User: The target is a bacterial DUF7768 domain-containing protein: MQRVKVYVATPYAALHCSDEIRAHLAKQIAIKECEKISLANLDPISPVLWLEGKFDEATQREEALQAGLALLKECDYFYESTHPAAAHSKGMRHEREFAMANDIPQIKINADGGVDVCLWM

The starting nanobody, numbered sequentially along its chain, is: ELQLVESGGGLVQAGGSLTVSCAASGRTISDYILGWSRQAPGKERELVAGILKGDLTNYADTVKGRFTISRDNAKNTLYLQMNSLKPEDTAMYYCAAKRNRSGGGTFYYWGQGTQVTVSG

Structure prediction before any mutation:
Amino acid sequence: MQRVKVYVATPYAALHCSDEIRAHLAKQIAIKECEKISLANLDPISPVLWLEGKFDEATQREEALQAGLALLKECDYFYESTHPAAAHSKGMRHEREFAMANDIPQIKINADGGVDVCLWM
Amino acid sequence: ELQLVESGGGLVQAGGSLTVSCAASGRTISDYILGWSRQAPGKERELVAGILKGDLTNYADTVKGRFTISRDNAKNTLYLQMNSLKPEDTAMYYCAAKRNRSGGGTFYYWGQGTQVTVSG
């Protein structure tokens, strides 16, 4: 039986760190956010983890973004990390706009681990 | 075509409980985002509870902790359990549905409603 899929949007380029450390930090953030989704009995889909090593960040940023949006299109829900760098992420804003345009509902994870769906009318 | 029929409304004293039901026909409810909306006289219709894929839920702040939305896919039926009812919960309660990923933002299928009246 296939679990409910949640696209896990986390910051990458917006992280304030050296380029050498950025990939590692982005991966650790993605892992921790995915653990929260897994604990809620949902199937986390992280573009950071799924696309690791497949694109050159300096020369293939647009291709990486489009591959991430293709993953998002196949998910049931969209989750945005609450990491401070998320507020300045152009990639996450693009993902949010794509989710809205495709009627992919957003979820939040509460402090107690509960899940709320952001339903619009 | 999806059709929705509410039942179970009635008169109840403040502090009481009531369950309203919504029987669906024509299509299976598993493909839909489902909700309960209510409209009191002189007020705009408001969404009070929604249930989505994986049984994830959303509640209006005014009913959170008191109301529970649920569904039974085998019976093709949506429920709203209402506890600790208050006079301000008095309204016509409507079952509503929209297809997941339909491109519109609004509920498209509506029942005719069931009246809930809370006295005292």

Model: None of these binders has been made or assayed; all structures and binding effects are predictions.

User: What does N58S do?

Model: N58S is predicted to strengthen binding and is carried forward. In CDR2, serine, like asparagine, hydrogen-bonds to the target's Val117 backbone and lies against Val117 and Leu119. Binder Ile33 and Phe107 now reach target Trp120, so the smaller side chain may let the nanobody settle differently.

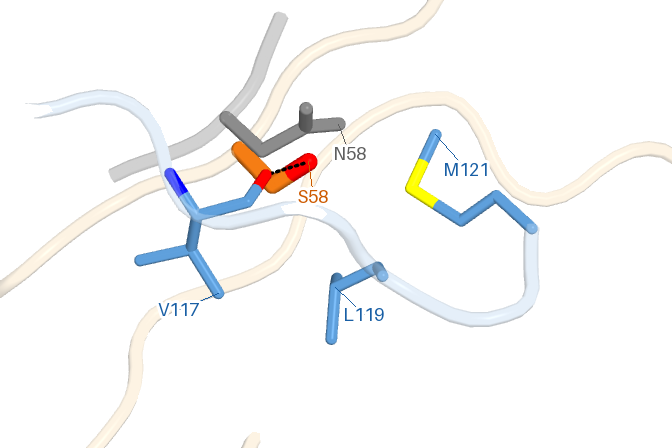
N58S, with the old side chain gray, the new one orange, and target Val117, Leu119 and Met121 blue. Only one of the repeated predictions is pictured each time, with dashes for its possible hydrogen bonds; the text goes by what most predictions agree on, which may be fewer bonds.

User: What about F107V?

Model: Predicted affinity is lower, so Phe107 stays. Its ring, in CDR3, rests on target Trp120, whereas valine finds no lasting partner. The nanobody shifts, and its Arg101 loses hydrogen bonds to the target's Lys73 and Cys75 backbone, which may contribute to the cost.

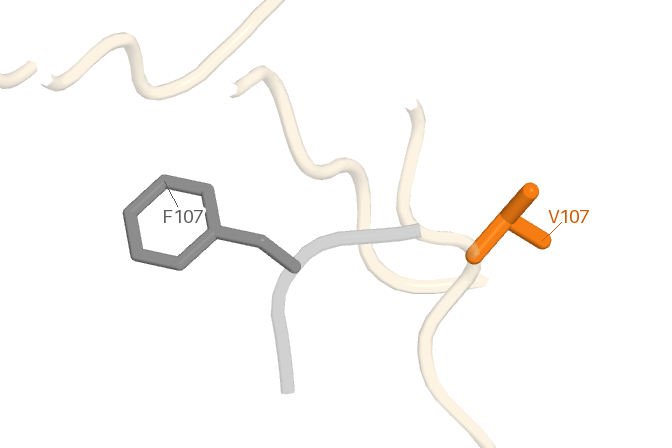
F107V, with the earlier binder superimposed on the new pose.

User: And K98R?

Model: Predicted binding is about the same, and Lys98 is retained. Either positive side chain at this CDR3 position forms a salt bridge with target Asp103. Binder Gly103 gains a backbone hydrogen bond to that aspartate, perhaps offsetting the departure of binder Ile33 and Phe107 from target Trp120.

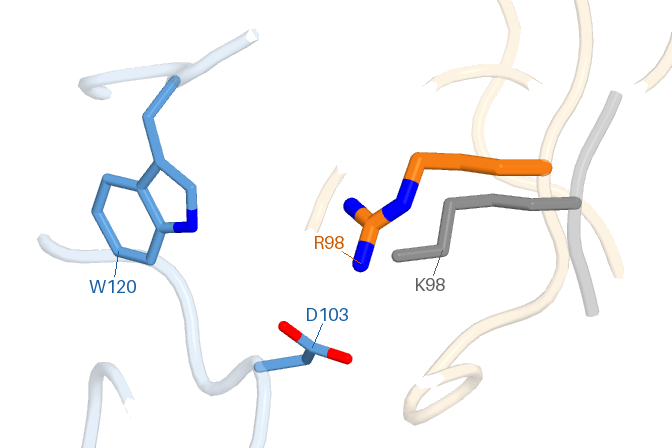
K98R beside target Asp103 and Trp120.

User: How does K53H+K98R fare?

Model: This variant is far less likely to bind, by the model, and is dropped. Lys53 in CDR2 forms a salt bridge with target Asp76, which a mostly uncharged histidine would struggle to replace. Since K98R alone changes little, K53H is implicated, but the complex is too uncertain for its contacts to be read.

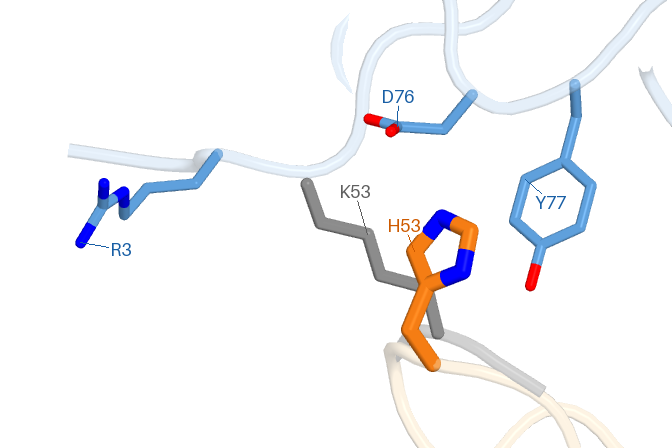
K53H with target Arg3, Asp76 and Tyr77.

User: What happens with G104D?

Model: Predicted affinity is essentially unchanged, so it is not adopted. Gly104 in CDR3 only grazes target Asp103, and the new aspartate makes no consistent contact. Binder Phe107 leaves target Trp120 without evident penalty, suggesting that this contact is dispensable.

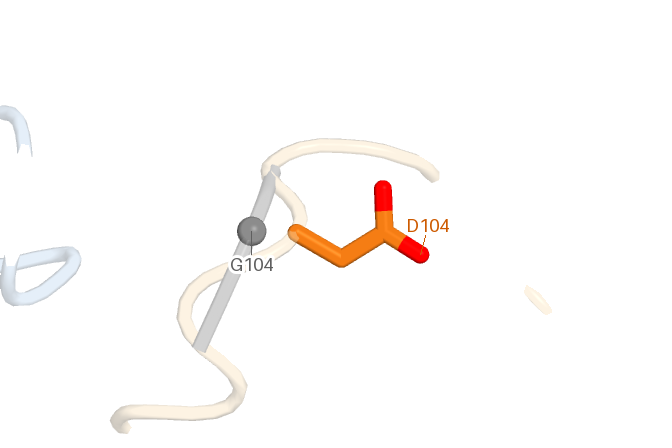
G104D in close-up.

User: And R101G?

Model: R101G is predicted to weaken binding and is set aside. Arg101 in CDR3 hydrogen-bonds to the backbone of target Lys73 and Cys75 and lies along Ile104. Glycine keeps none of this, which suggests that the site needs a long hydrogen-bond donor.

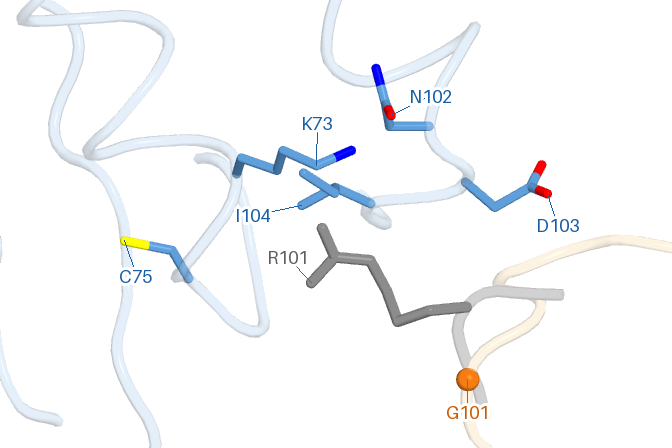
R101G with target Lys73, Cys75, Asn102, Asp103 and Ile104.

User: What comes of G104P+Y108T?

Model: Predicted affinity is higher, and both CDR3 substitutions join N58S in the best design so far. Pro104 just brushes target Met100 and Asp103, while neither residue at binder position 108 holds a contact. Proline may stiffen the loop, but the contacts do not explain the gain, and neither substitution can be credited alone.

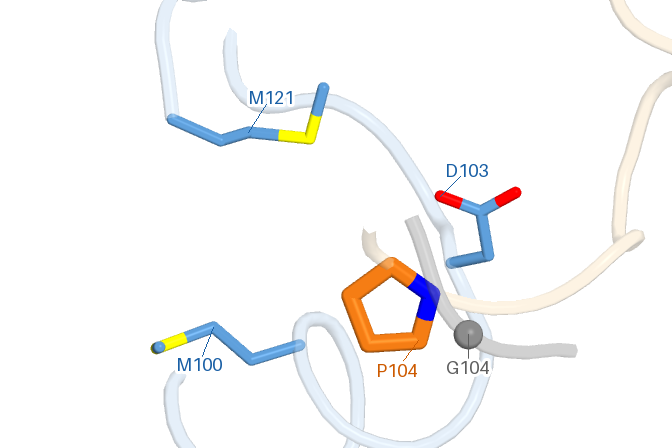
G104P near target Met100, Asp103 and Met121.

User: What about G105K?

Model: By the model, this variant is more likely to bind, so G105K is kept. Where glycine had no stable partner, the CDR3 lysine hydrogen-bonds to the target's Met100 backbone and leans on Met100 and Trp120. Its hydrocarbon stem and polar tip plausibly suit this mixed surface.

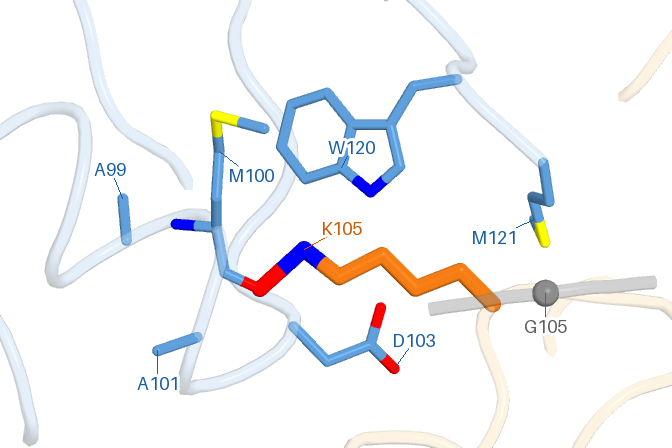
G105K among target residues including Met100, Asp103 and Trp120.

User: How does K53L compare?

Model: Predicted affinity falls, and Lys53 remains. Leucine preserves the backbone hydrogen bond to target Tyr77 and sits against Asp76 and Tyr77, but cannot form the salt bridge with Asp76. Extra packing apparently does not replace the charge.

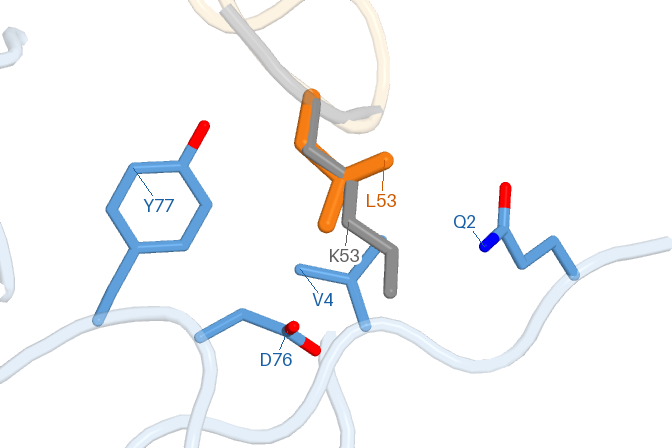
K53L with target Gln2, Val4, Asp76 and Tyr77.

User: And T57L?

Model: T57L is predicted to weaken binding greatly and is discarded. Thr57 in CDR2 shares a backbone-to-backbone hydrogen bond with Val117 on a target strand. With leucine that bond disappears, as do those from binder Arg101 to target Asp103 and binder Lys105 to target Met100. Threonine favors extended backbones, so it may hold CDR2 in shape for pairing.

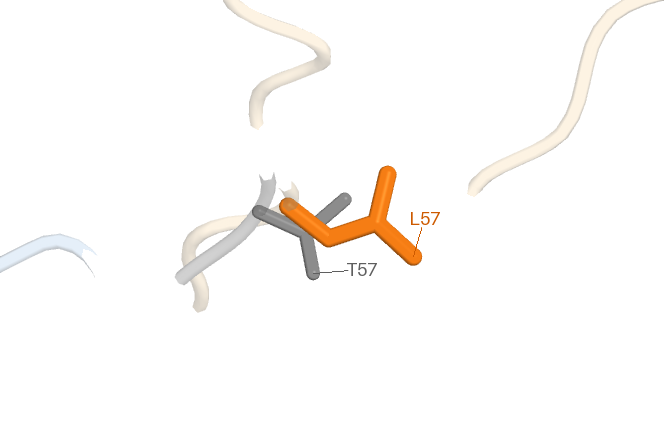
T57L in close-up.

User: What does I33L+S58D do?

Model: Predicted affinity is much lower, so neither is kept. Leu33 in CDR1 scarcely reaches target Leu119, and isoleucine had no regular contact. Binder Asp58 hydrogen-bonds to the target backbone at Leu119 instead of Val117 and adds packing with Trp120. A charge among these nonpolar residues may be costly, though the two effects cannot be separated.

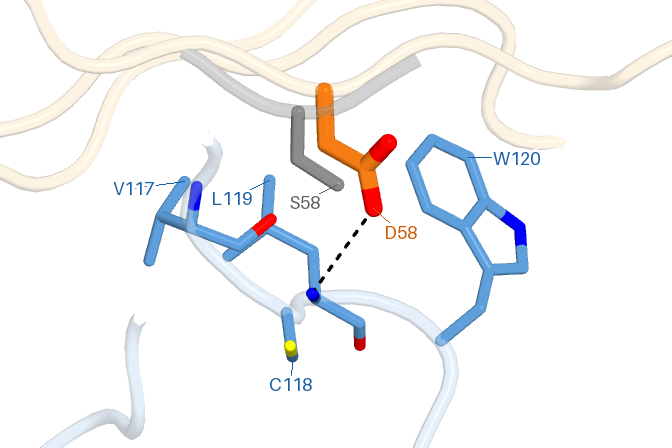
S58D alongside target Val117, Cys118, Leu119 and Trp120.

User: And R101K+K105G?

Model: The pair is less likely to bind, by the model, and is dropped. Binder Lys101 keeps the hydrogen bonds to target Lys73 and Cys75 but loses arginine's contacts with Asp103 and Ile104. Binder Gly105 gives up target Met100 and Trp120. Undoing the favorable G105K could explain the decline, leaving the effect of R101K unclear.

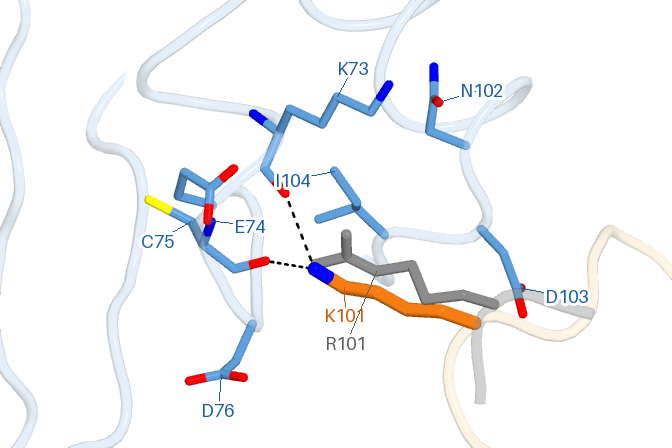
R101K with target residues including Lys73, Cys75, Asp103 and Ile104.

User: What does K98R do in the best design so far?

Model: Here it is predicted to weaken binding, so lysine stays. The salt bridge to target Asp103 survives, but binder Leu52, Leu56 and Lys105 lose packing against target Leu119, Leu42 and Met100, respectively. The same substitution was neutral earlier, so the bulkier arginine may fit less well in the altered CDR3.

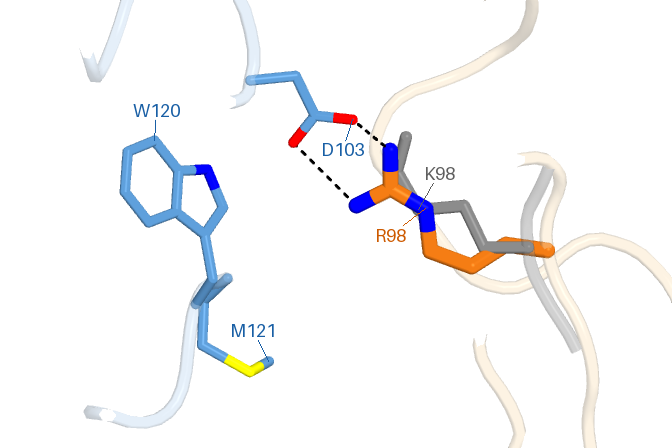
K98R with target Asp103, Trp120 and Met121.

User: What about N100Y?

Model: N100Y raises predicted affinity and enters the best design so far. Asparagine and tyrosine at this CDR3 position both merely skim target Asp103, so the contacts leave the improvement unexplained.

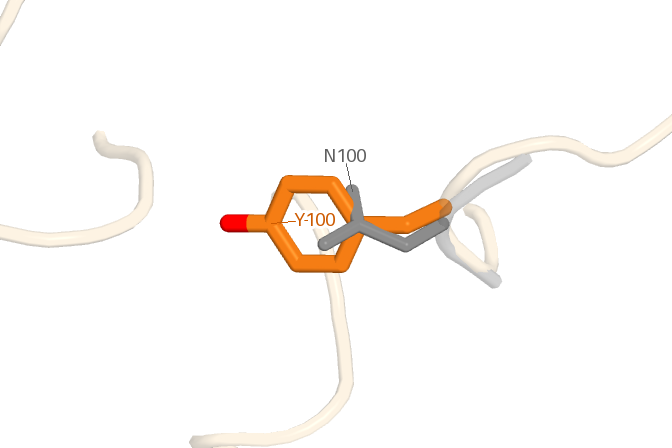
N100Y in close-up.

User: How does K53Y+S102N fare?

Model: Predicted affinity drops sharply, and the pair is rejected. Binder Tyr53 adds packing with target Val4 and Tyr77 but forfeits the Asp76 salt bridge. Asn102 in CDR3 retains serine's backbone hydrogen bond to target Asp103, while binder Lys98 loses its salt bridge there. Losing both charge pairs is a likely cause, though neither substitution is isolated.

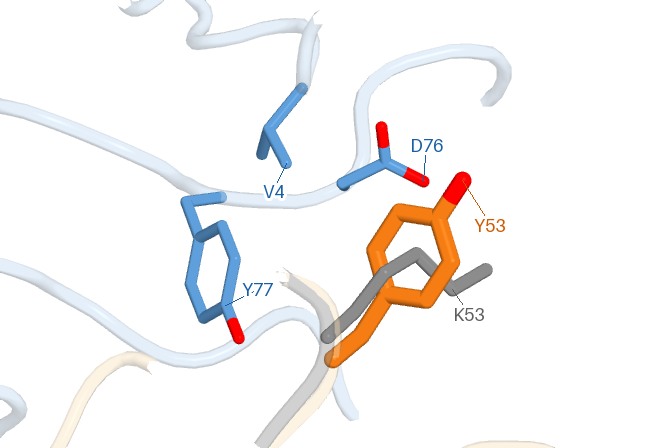
K53Y with target Val4, Asp76 and Tyr77.

User: And S102I?

Model: The model makes this variant far less likely to bind, so Ser102 stays. Isoleucine loses the backbone hydrogen bond to target Asp103, and binder Lys98 and Lys105 no longer rest on target Trp120 and Met100, respectively. A bulky, branched side chain may distort this stretch of CDR3.

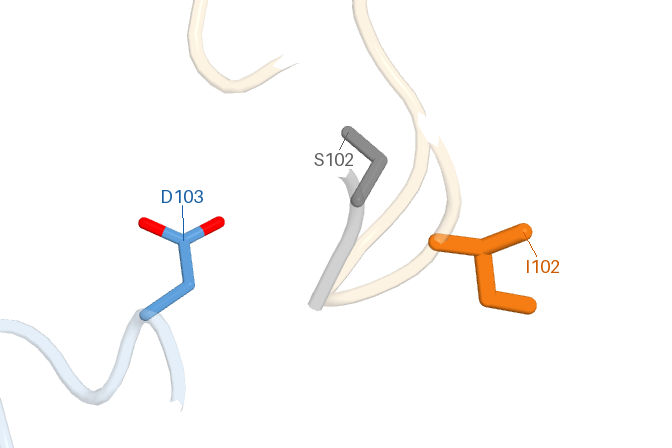
S102I beside target Asp103.

User: What happens with K53Y+K98M?

Model: Together they are predicted to weaken binding severely, and neither is adopted. Binder Tyr53 touches target Val4 and Asp76 without a salt bridge, and binder Met98 loses lysine's contacts with target Asp103 and Trp120. Removing both positive charges probably explains much of the loss, with each one's share unknown.

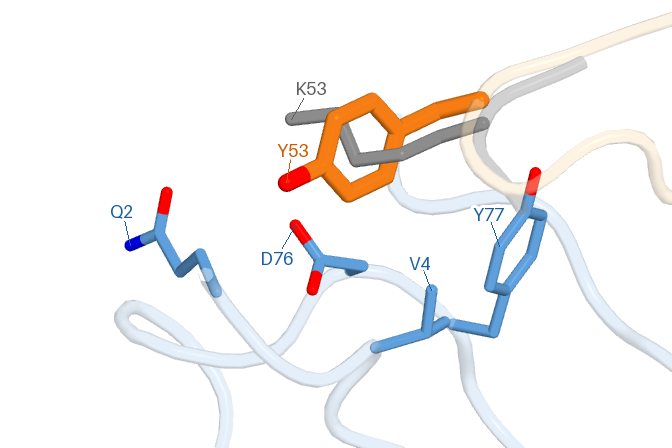
K53Y with target Gln2, Val4, Asp76 and Tyr77.

User: Which design is best overall?

Model: N58S+N100Y+G104P+G105K+Y108T has a confidently modelled interface and much higher predicted affinity than the start. Its sequence is: ELQLVESGGGLVQAGGSLTVSCAASGRTISDYILGWSRQAPGKERELVAGILKGDLTSYADTVKGRFTISRDNAKNTLYLQMNSLKPEDTAMYYCAAKRYRSGPKTFTYWGQGTQVTVSG

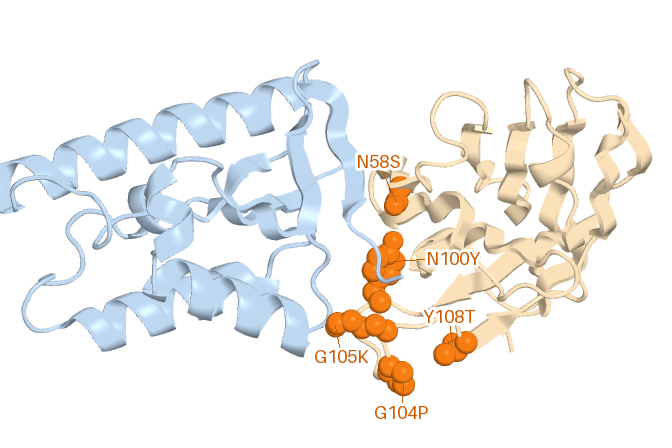
The final complex, with the target pale blue, the binder pale orange, and side chains that differ from the start as orange spheres.

User: What does this target want from a binder?

Model: The predictions favor lysines at binder positions 53 and 98, paired with target Asp76 and Asp103. In CDR2, Thr57 and a small, neutral Ser58 hydrogen-bond to the target's Val117 backbone. Binder Leu52 and Leu56, never varied, cover the nonpolar surface around target Tyr77 and Val117.

In CDR3, they favor long hydrogen-bond donors that reach the target backbone: Arg101 for Lys73 and Cys75, and Lys105 for Met100. They also favor a small Ser102 beside target Asp103 and an aromatic Phe107 near target Trp120. Binder Tyr100, and Pro104 with Thr108, are preferred for less obvious reasons.

The model argues against removing the charge at binder position 53, enlarging Lys98 to arginine in the revised loop, or reducing 101 or 105 to glycine. It also disfavors I33L+S58D, and bulky nonpolar side chains at 57 or 102, where backbone hydrogen bonds are at stake.